Engineer: The target is a peptidylprolyl isomerase from Hibiscus syriacus.

Target sequence: MDEEEEEDGLPTASKTEHQEEEIGDKGLKKKLIKEGEGSETPKDGDEVEVHYTGTLLDGTKFDSSRDTGTPFKFKLGRGLVIQGWDDGVETMKKGENALFTIPPELAYGESGFSPSIPPDATLQFDIELLSWTAGRSESAPVCCTIL

Starting minibinder: ESLMAREIKREMEKFAEELKREYGKKDVVIKVVEDRKLKVYFIGLEIEKQDGTLYKHIAPLSSKASPNKQENVDAIREIILDLINQ

The predicted pose of the binder on its target:
């Protein structure tokens, strides 16, 4: 099972092909824009730091951390962001940039978020994962006081 | 509207008033929208920055995911404070 993903490092090599893959089974799509480093991805509870730009399918921008230049931070896997973000960002490597296409069921659903997000909107998010800080283990020993 | 949604909405409205008072912001709006089908809350922040530009951010809370309501409220407050301190 040998993958050829490392070949793109050659001088003037053609850019990575626009491969769109489905994450999970609910229609979340991911297209790699820029490869990240290493093989690690953030874990549930890690505080991730991202830049993002959100657009409707017609290209209308509705939000971007890049407008202010300040990265957006949140704890991954805790439902603090729309489900498509929790599902998508957990697949990213450090320094990776990806375009996510998020169906309404993983975004704002039938409710939308007036006035920027209409009902039943599929959204696109260009997300760059800058870094994360590992979640602290519980200070109190719970089940594994191996000493 | 669920009980947790009402509590989150009340906390966010109280927080918005504190932000207006403590940070001199003229127009802080924190909007909460419950989606019963998805069983989540969507939270949006709209605030006028000192240079007059309007900043928006949308960060949904999940009504189902929290074993500790205070932990989620604290996390959302931290996110909003980070956004405001730009």
């Amino acid at each position: 099972m040998d993958e050829e993903e490392e070949e793109d490092g050659l001088p003037t090599a053609s850019k990575t092909e626009h491969q769109e893959e489905e994450i999970g089974d609910k229609g979340l799509k991911k297209k790699l824009i820029k490869e990240g480093e290493g093989s690690e991805t953030p874990k549930d509870g890690d505080e991730v730091e991202v830049h993002y730009t959100g657009t409707l399918l017609d290209g209308t921008k509705f939000d971007s951390s890049r407008d202010t230049g300040t990265p957006f931070k949140f704890k991954l896997g805790r439902g603090l962001v729309i489900q498509g973000w929790d599902d998508g960002v957990e697949t990213m490597k450090k320094g990776e940039n990806a375009l996510f296409t998020i169906p309404p069921e993983l975004a704002y659903g039938e409710s939308g978020f007036s006035p920027s997000i209409p009902p039943d909107a599929t959204l696109q998010f260009d997300i760059e994962l800058l870094s994360w800080t590992a979640g602290r283990s519980e200070s109190a020993p719970v089940c594994c006081t191996i000493l | 509207e669920s009980l947790m949604a009402r509590e989150i909405k009340r906390e966010m409205e109280k927080f918005a008033e504190e932000l207006k008072r403590e940070y001199g912001k003229k127009d802080v709006v924190i909007k909460v929208v419950e989606d019963r089908k998805l069983k989540v809350y969507f939270i949006g922040l709209e605030i006028e920055k000192q240079d007059g530009t309007l900043y928006k951010h949308i960060a949904p809370l999940s009504s189902k995911a929290s074993p500790n309501k205070q932990e989620n409220v604290d996390a959302i407050r931290e996110i909003i404070l980070d956004l405001i301190n730009q």

Analyst: Every structure and change in binding here is computed, not measured.

Engineer: Is a candidate with D35L and P60L predicted to bind more tightly or more loosely than the starting binder?

Analyst: Far more loosely. In the parent, Asp35 on the first strand hydrogen-bonds to target Ser111, and loop residue Pro60 rests against target Val81 and Ile82. Leucine offers neither aspartate's polar group nor proline's rigidity, but with no reliable pose for this candidate, the cause is uncertain.

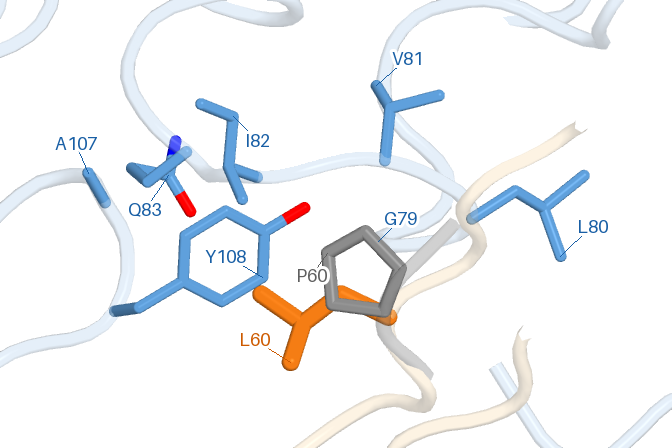
P60L near target Val81 and Ile82, with the old side chain gray, the new one orange and target residues blue. Only one of the repeated predictions is pictured each time, with dashes for its possible hydrogen bonds; a bond that most other predictions lack is treated as absent in the text.

Engineer: If I introduce I76V and D82Y, does predicted binding go down?

Analyst: No, it holds steady, and the parent stays. On the binder's second helix, the shorter Val76 loses touch with target Leu80, while Tyr82 reaches target Thr70 and Lys73 and hydrogen-bonds to the Pro71 backbone. These changes may cancel, or both may matter little.

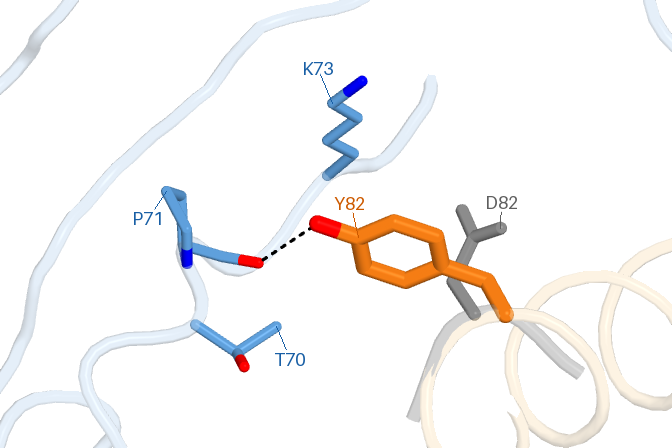
D82Y with target Thr70, Pro71 and Lys73.

Engineer: Tell me what F42L with K56Q does to predicted affinity.

Analyst: It leaves it about unchanged, so neither is kept. On the binder's second strand, Leu42 retains target Tyr108 and Phe113 but gives up Ile82 and Ala107. Binder Gln56 forms hydrogen bonds with target Ser114 and Ser116 that lysine lacked, possibly compensating.

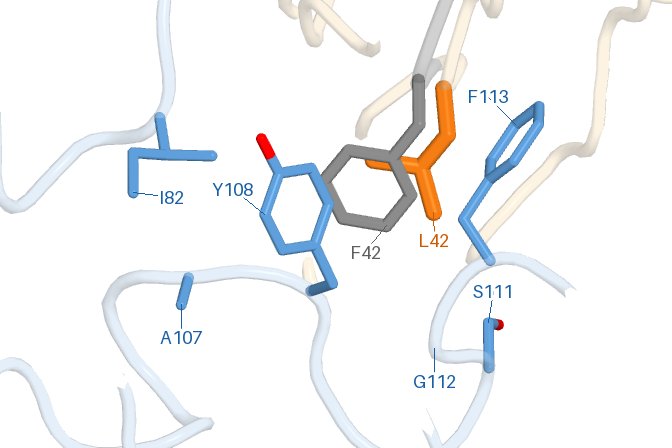
F42L among target Ile82, Ala107, Tyr108 and Phe113.

Engineer: Is the candidate with D35L and L83V predicted to bind worse than the parent?

Analyst: Yes, much worse, again without a dependable pose. Binder Leu83 lies against target Phe72 in the parent, but D35L is common to both collapses, which casts suspicion on losing the hydrogen bonds to target Ser111.

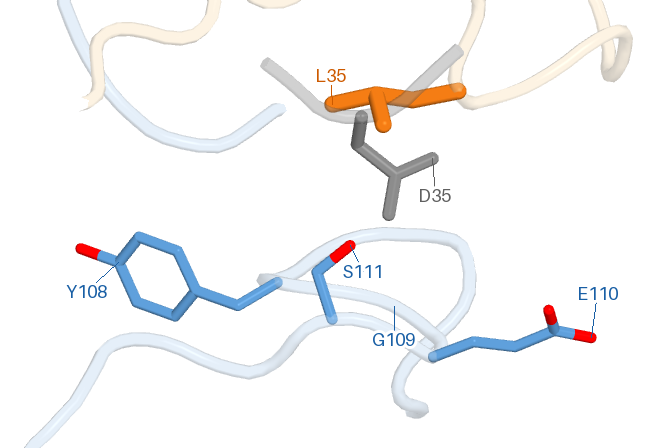
D35L beside target Glu110 and Ser111.

Engineer: True or false: K56P with D82N would cost the binder some binding.

Analyst: False; predicted binding is retained, and the parent stands. Binder Lys56 only grazes target Asp63 and Ser116, and proline still brushes Asp63. Binder Asn82 drops a faint contact with target Lys73. Apparently there is little to lose at either position.

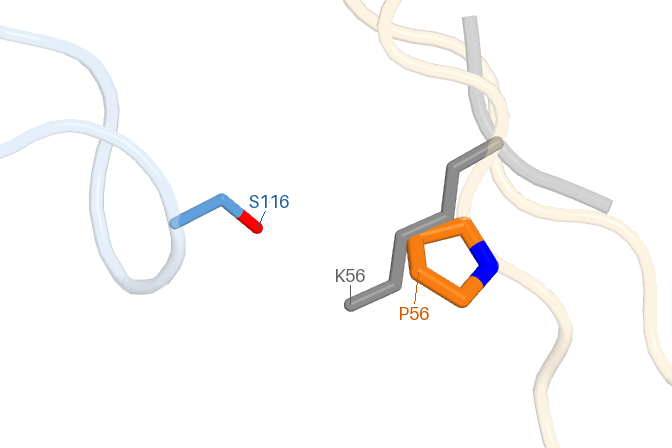
K56P near target Ser116.

Engineer: What is the expected effect of L38R and S62V?

Analyst: They are expected to enhance binding, and this candidate becomes the parent. Binder loop residue 38 trades contact with target Glu105 for a salt bridge to Glu110. On the fourth strand, where serine merely skimmed target Gly79, Val62 pairs its backbone with target Leu80 and nestles against Val81 and Ile82. A positive charge suits the acidic loop and valine the nonpolar one, but the pose also shifts, so credit cannot be divided.

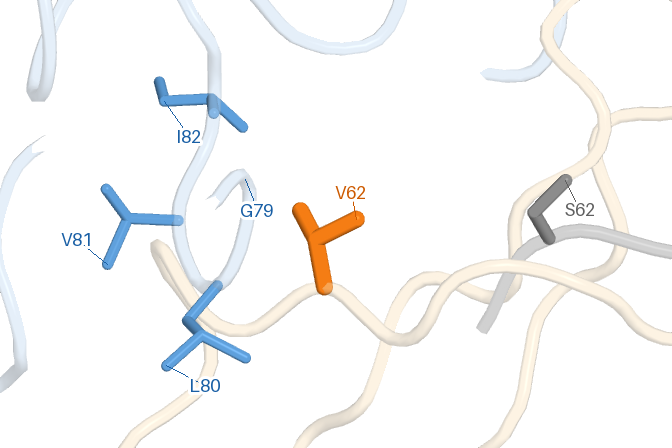
S62V by target Leu80, Val81 and Ile82, with the old binder overlaid on the new pose.

Engineer: With A59S and L83V, is predicted binding tighter or looser than the new parent's?

Analyst: Tighter, so both carry forward. Binder Ala59 made only glancing contacts. Ser59 hydrogen-bonds through its side chain to target Asp63, through its backbone to Asp63 and Tyr108, and touches Phe113. Binder Val83 largely withdraws from target Phe72, so the serine is the likelier contributor, though it is not tested alone.

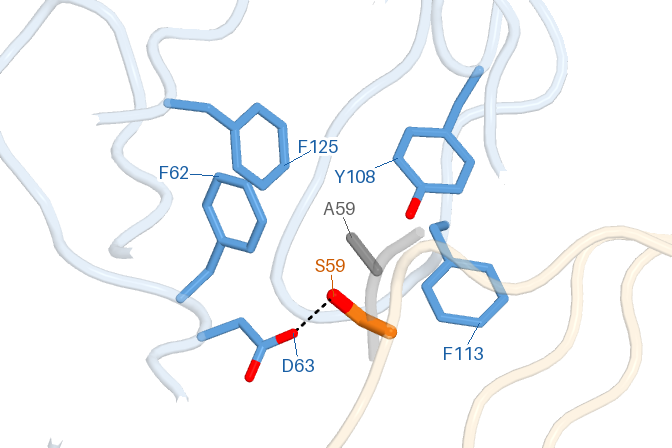
A59S among target Asp63, Tyr108 and Phe113.

Engineer: If I add V33L and E34Q, does predicted binding fall?

Analyst: Yes, it drops sharply, and the parent stays. Binder Leu33 still meets target Phe113, but Gln34 loses the backbone hydrogen bond Glu34 made to target Ser111. Binder Lys31 also releases target Ser114. The first strand may sit less well, although these contacts hardly explain so large a loss.

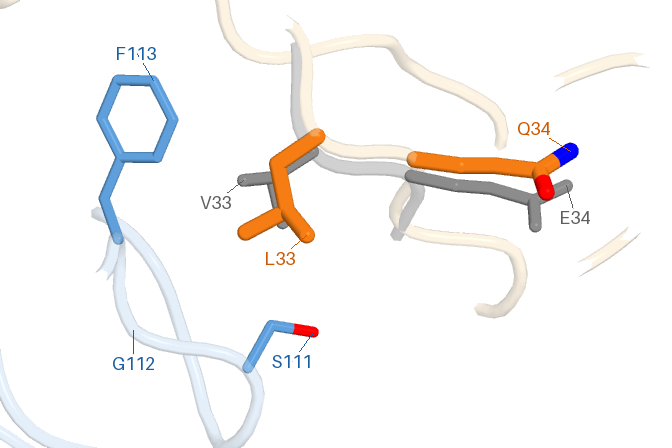
V33L and E34Q beside target Ser111, Gly112 and Phe113.

Engineer: What do K31Q and E34D do to predicted affinity?

Analyst: They lower it, so neither is kept. Binder Gln31 preserves lysine's contacts with target Phe113 and Ser114, whereas Asp34 loses the backbone bond to target Ser111. Binder His57 and Ser59 also lose hydrogen bonds to target Asp63 and Tyr108, respectively, suggesting a disturbance beyond the substituted strand.

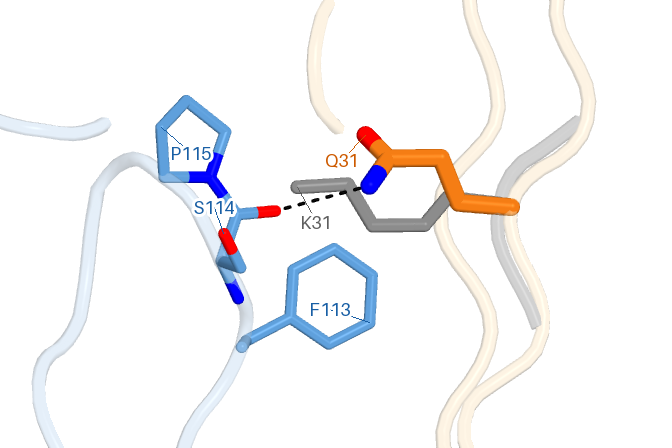
K31Q next to target Phe113, Ser114 and Pro115.

Engineer: Does the candidate with I58T and V62D bind worse in the prediction?

Analyst: Yes, far worse; the pose moves and the parent stays. On the binder's third strand, Thr58 exchanges isoleucine's contacts with target Tyr52 and Phe72 for hydrogen bonds to Asp63. Binder Asp62 keeps its backbone pairing but loses target Ile82. Both put polar groups where nonpolar ones fitted, which probably outweighs the new bonds.

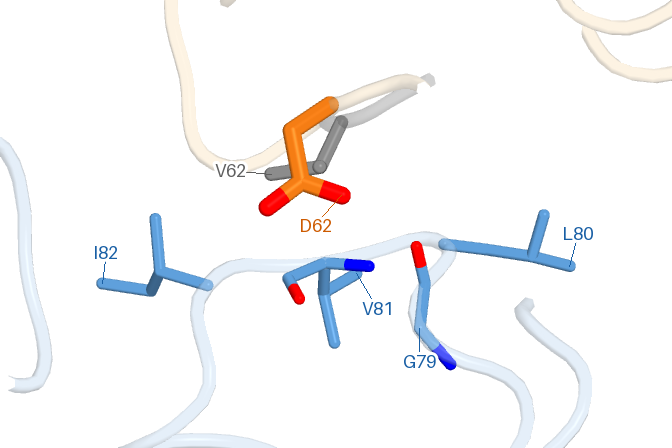
V62D against target Leu80, Val81 and Ile82.

Engineer: True or false: S59G with V62G would weaken binding.

Analyst: True, much of the predicted binding is lost, and the parent remains. The glycines keep backbone bonds to target Asp63 and Leu80. However, binder position 59 loses its side-chain bond to Asp63 and its contacts with target Tyr108 and Phe113, and position 62 leaves target Val81 and Ile82. Backbone pairing alone seems insufficient, and added flexibility may hurt too.

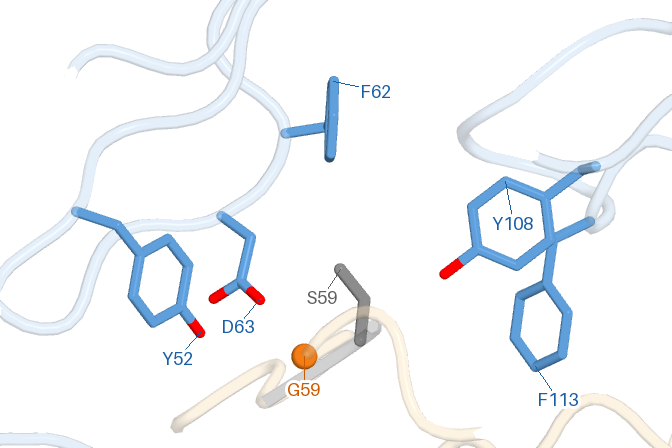
S59G near target Asp63, Tyr108 and Phe113.

Engineer: What effect is expected from R38K and L54V?

Analyst: Diminished binding, so they are set aside. In the current parent, Arg38 lies along target Glu105 and hydrogen-bonds to its backbone; lysine keeps only the bond. Binder Val54 scarcely reaches target Thr68, which leucine contacts. Both smaller side chains cover less surface, a plausible reason for the decline.

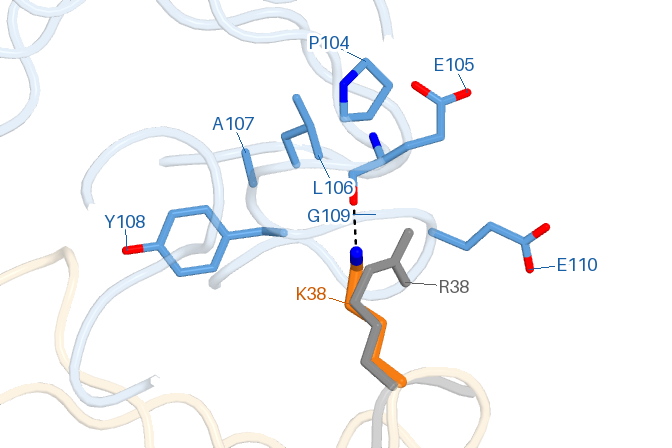
R38K by target Glu105 and Glu110.

Engineer: Is F42L with K56Y predicted to bind more tightly or more loosely?

Analyst: More loosely, and the parent holds. Binder Leu42 again gives up target Ile82 and Ala107, while Tyr56, like lysine, stays marginal near target Thr68. F42L was tolerated alongside K56Q in an earlier parent, so its cost may depend on context.

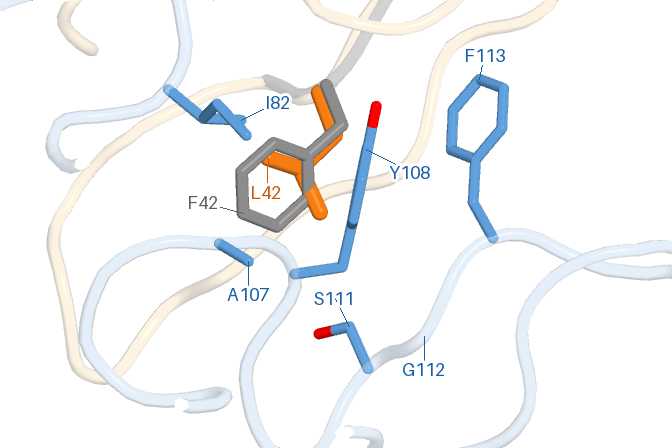
F42L facing target Ile82, Ala107, Tyr108 and Phe113.

Engineer: If I make R38L and Y55H, does predicted binding go down?

Analyst: Yes, it drops, so neither carries forward. Binder Leu38 cannot make arginine's hydrogen bond to target Glu105 and only skirts that loop. Binder His55 sits closer to target Thr68 than tyrosine did, but binder Leu54 loses that contact, and binder His57 lets go of target Asp63.

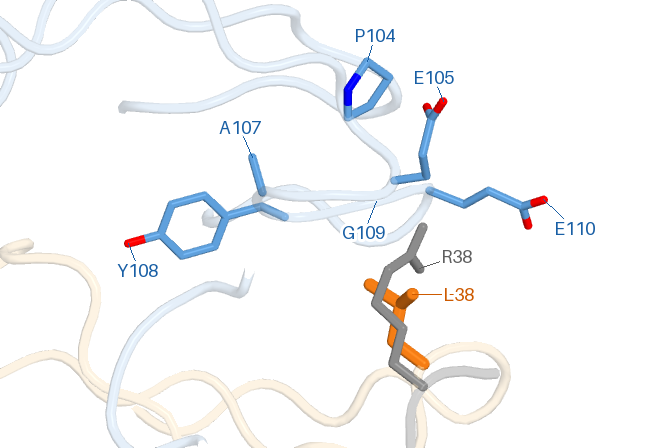
R38L alongside target Glu105, Ala107, Tyr108 and Gly109.

Engineer: Tell me what E34T and R38I do to predicted affinity.

Analyst: They lower it, leaving the parent in place. Binder Thr34 keeps the backbone bond to target Ser111, but Ile38 loses the bond to target Glu105 and makes only light contact. That again suggests a preference for arginine, though binder Ser59 also loses its side-chain bond to target Asp63.

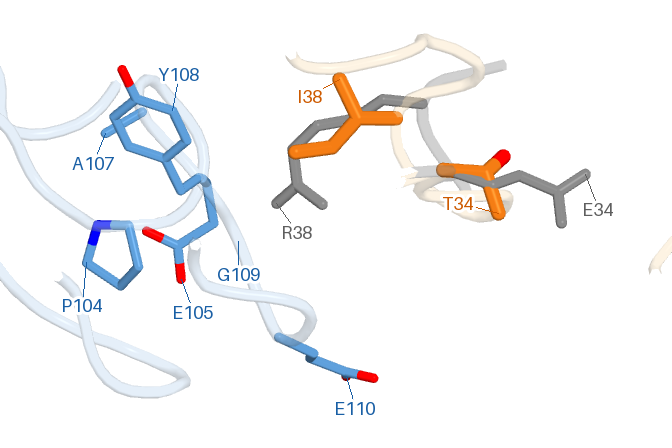
R38I and E34T with target Glu105, Tyr108 and Glu110.

Engineer: Is the candidate with D35E and I58L predicted to be worse?

Analyst: Yes, considerably, and it is dropped. The pose shifts, and neither new residue holds a consistent contact: binder position 35 leaves target Ser111, and position 58 leaves target Tyr52 and Phe72. Both substitutions conserve chemistry, so length or branching probably matters at one site or both.

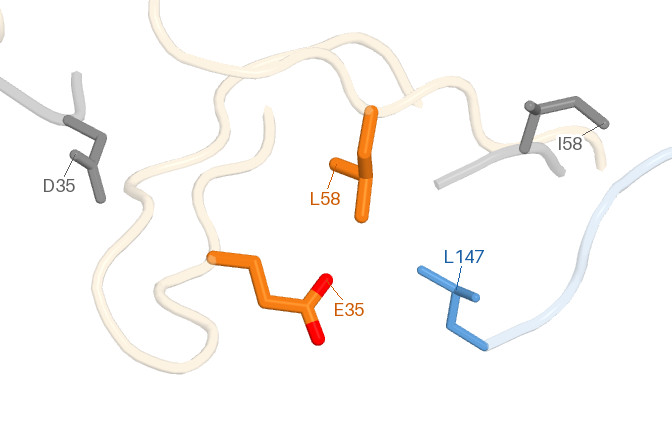
I58L and D35E with target Leu147, the old binder overlaid on the new pose.

Engineer: True or false: F42Y with L61I would cost some binding.

Analyst: True, the predicted loss is large, and the parent stays. Binder Tyr42 retains target Tyr108 and Phe113 but not Ile82 and Ala107, perhaps because its hydroxyl fits poorly. Binder Ile61 meets target Phe72 just as leucine does. Leu42 lost the same contacts at less cost, so they do not fully explain this result.

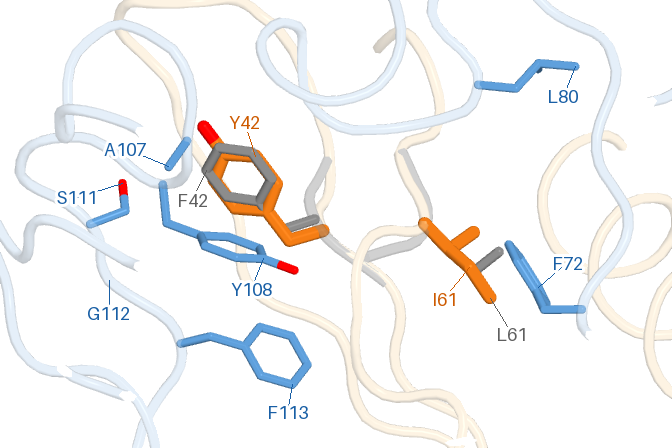
F42Y and L61I with target Phe72, Ala107, Tyr108 and Phe113.

Engineer: What is the expected effect of K31E and Q86E?

Analyst: They are expected to diminish binding greatly and are not kept. Binder Glu31 still touches target Phe113 but loses the hydrogen bond to the Ser114 backbone. At the binder's C-terminus, Glu86 loses glutamine's backbone-directed bond and contact with target Lys73. Unlike lysine and glutamine, glutamate cannot donate a side-chain hydrogen bond to a backbone carbonyl, which could explain both losses.

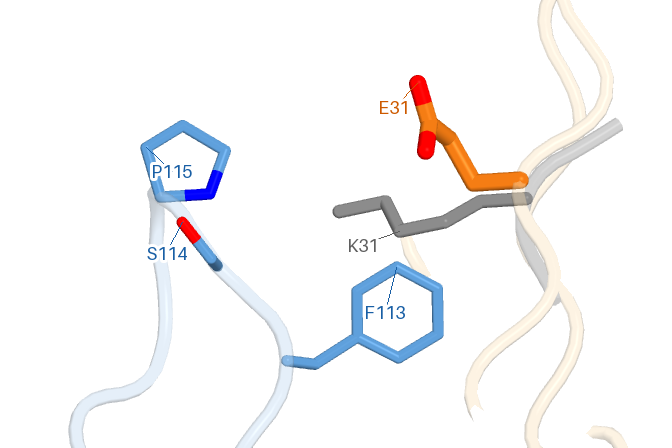
K31E near target Phe113, Ser114 and Pro115.

Engineer: Which design is best overall?

Analyst: The one carrying L38R, A59S, S62V and L83V. It is predicted to bind far better than the start, with a confidently modelled interface.

Final sequence: ESLMAREIKREMEKFAEELKREYGKKDVVIKVVEDRKRKVYFIGLEIEKQDGTLYKHISPLVSKASPNKQENVDAIREIILDVINQ

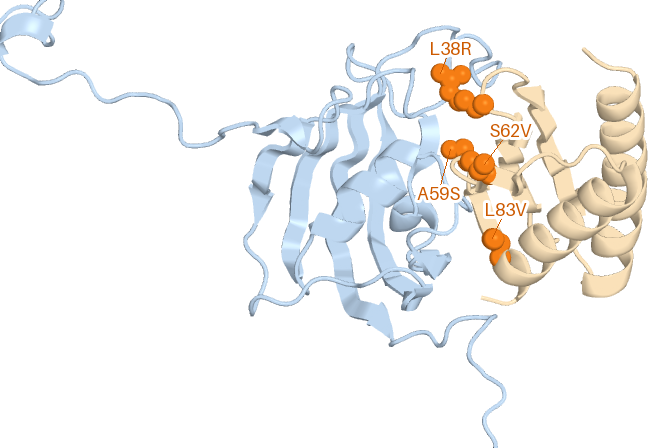
The final complex, with the target pale blue, the binder pale orange and side chains that differ from the start as orange spheres.

Engineer: What does this target want from a binder?

Analyst: The predictions favor nonpolar contacts secured by well-placed hydrogen bonds, though paired substitutions make each preference an inference. Binder residues 57 to 62 form the center: His57 and a small polar Ser59 engage target Asp63, Ile58 and Leu61 cover target Phe72, Pro60 rests on target Trp85, and a nonpolar Val62 pairs with target Leu80 while contacting Val81 and Ile82.

Along the target's loop from Glu105 to Ser114, they favor the binder's long, basic Arg38 at Glu105, short, acidic Asp35 at Ser111, Val33 and Phe42 against Phe113, and a hydrogen-bond donor at position 31 for Ser114. Binder positions 56 and 82 look more forgiving.

They disfavor leucine or glutamate at binder position 35, nonpolar residues at 38, tyrosine at 42, reshaping Ile58, glycine at 59 and 62, and acidic side chains at 31, 62 and 86.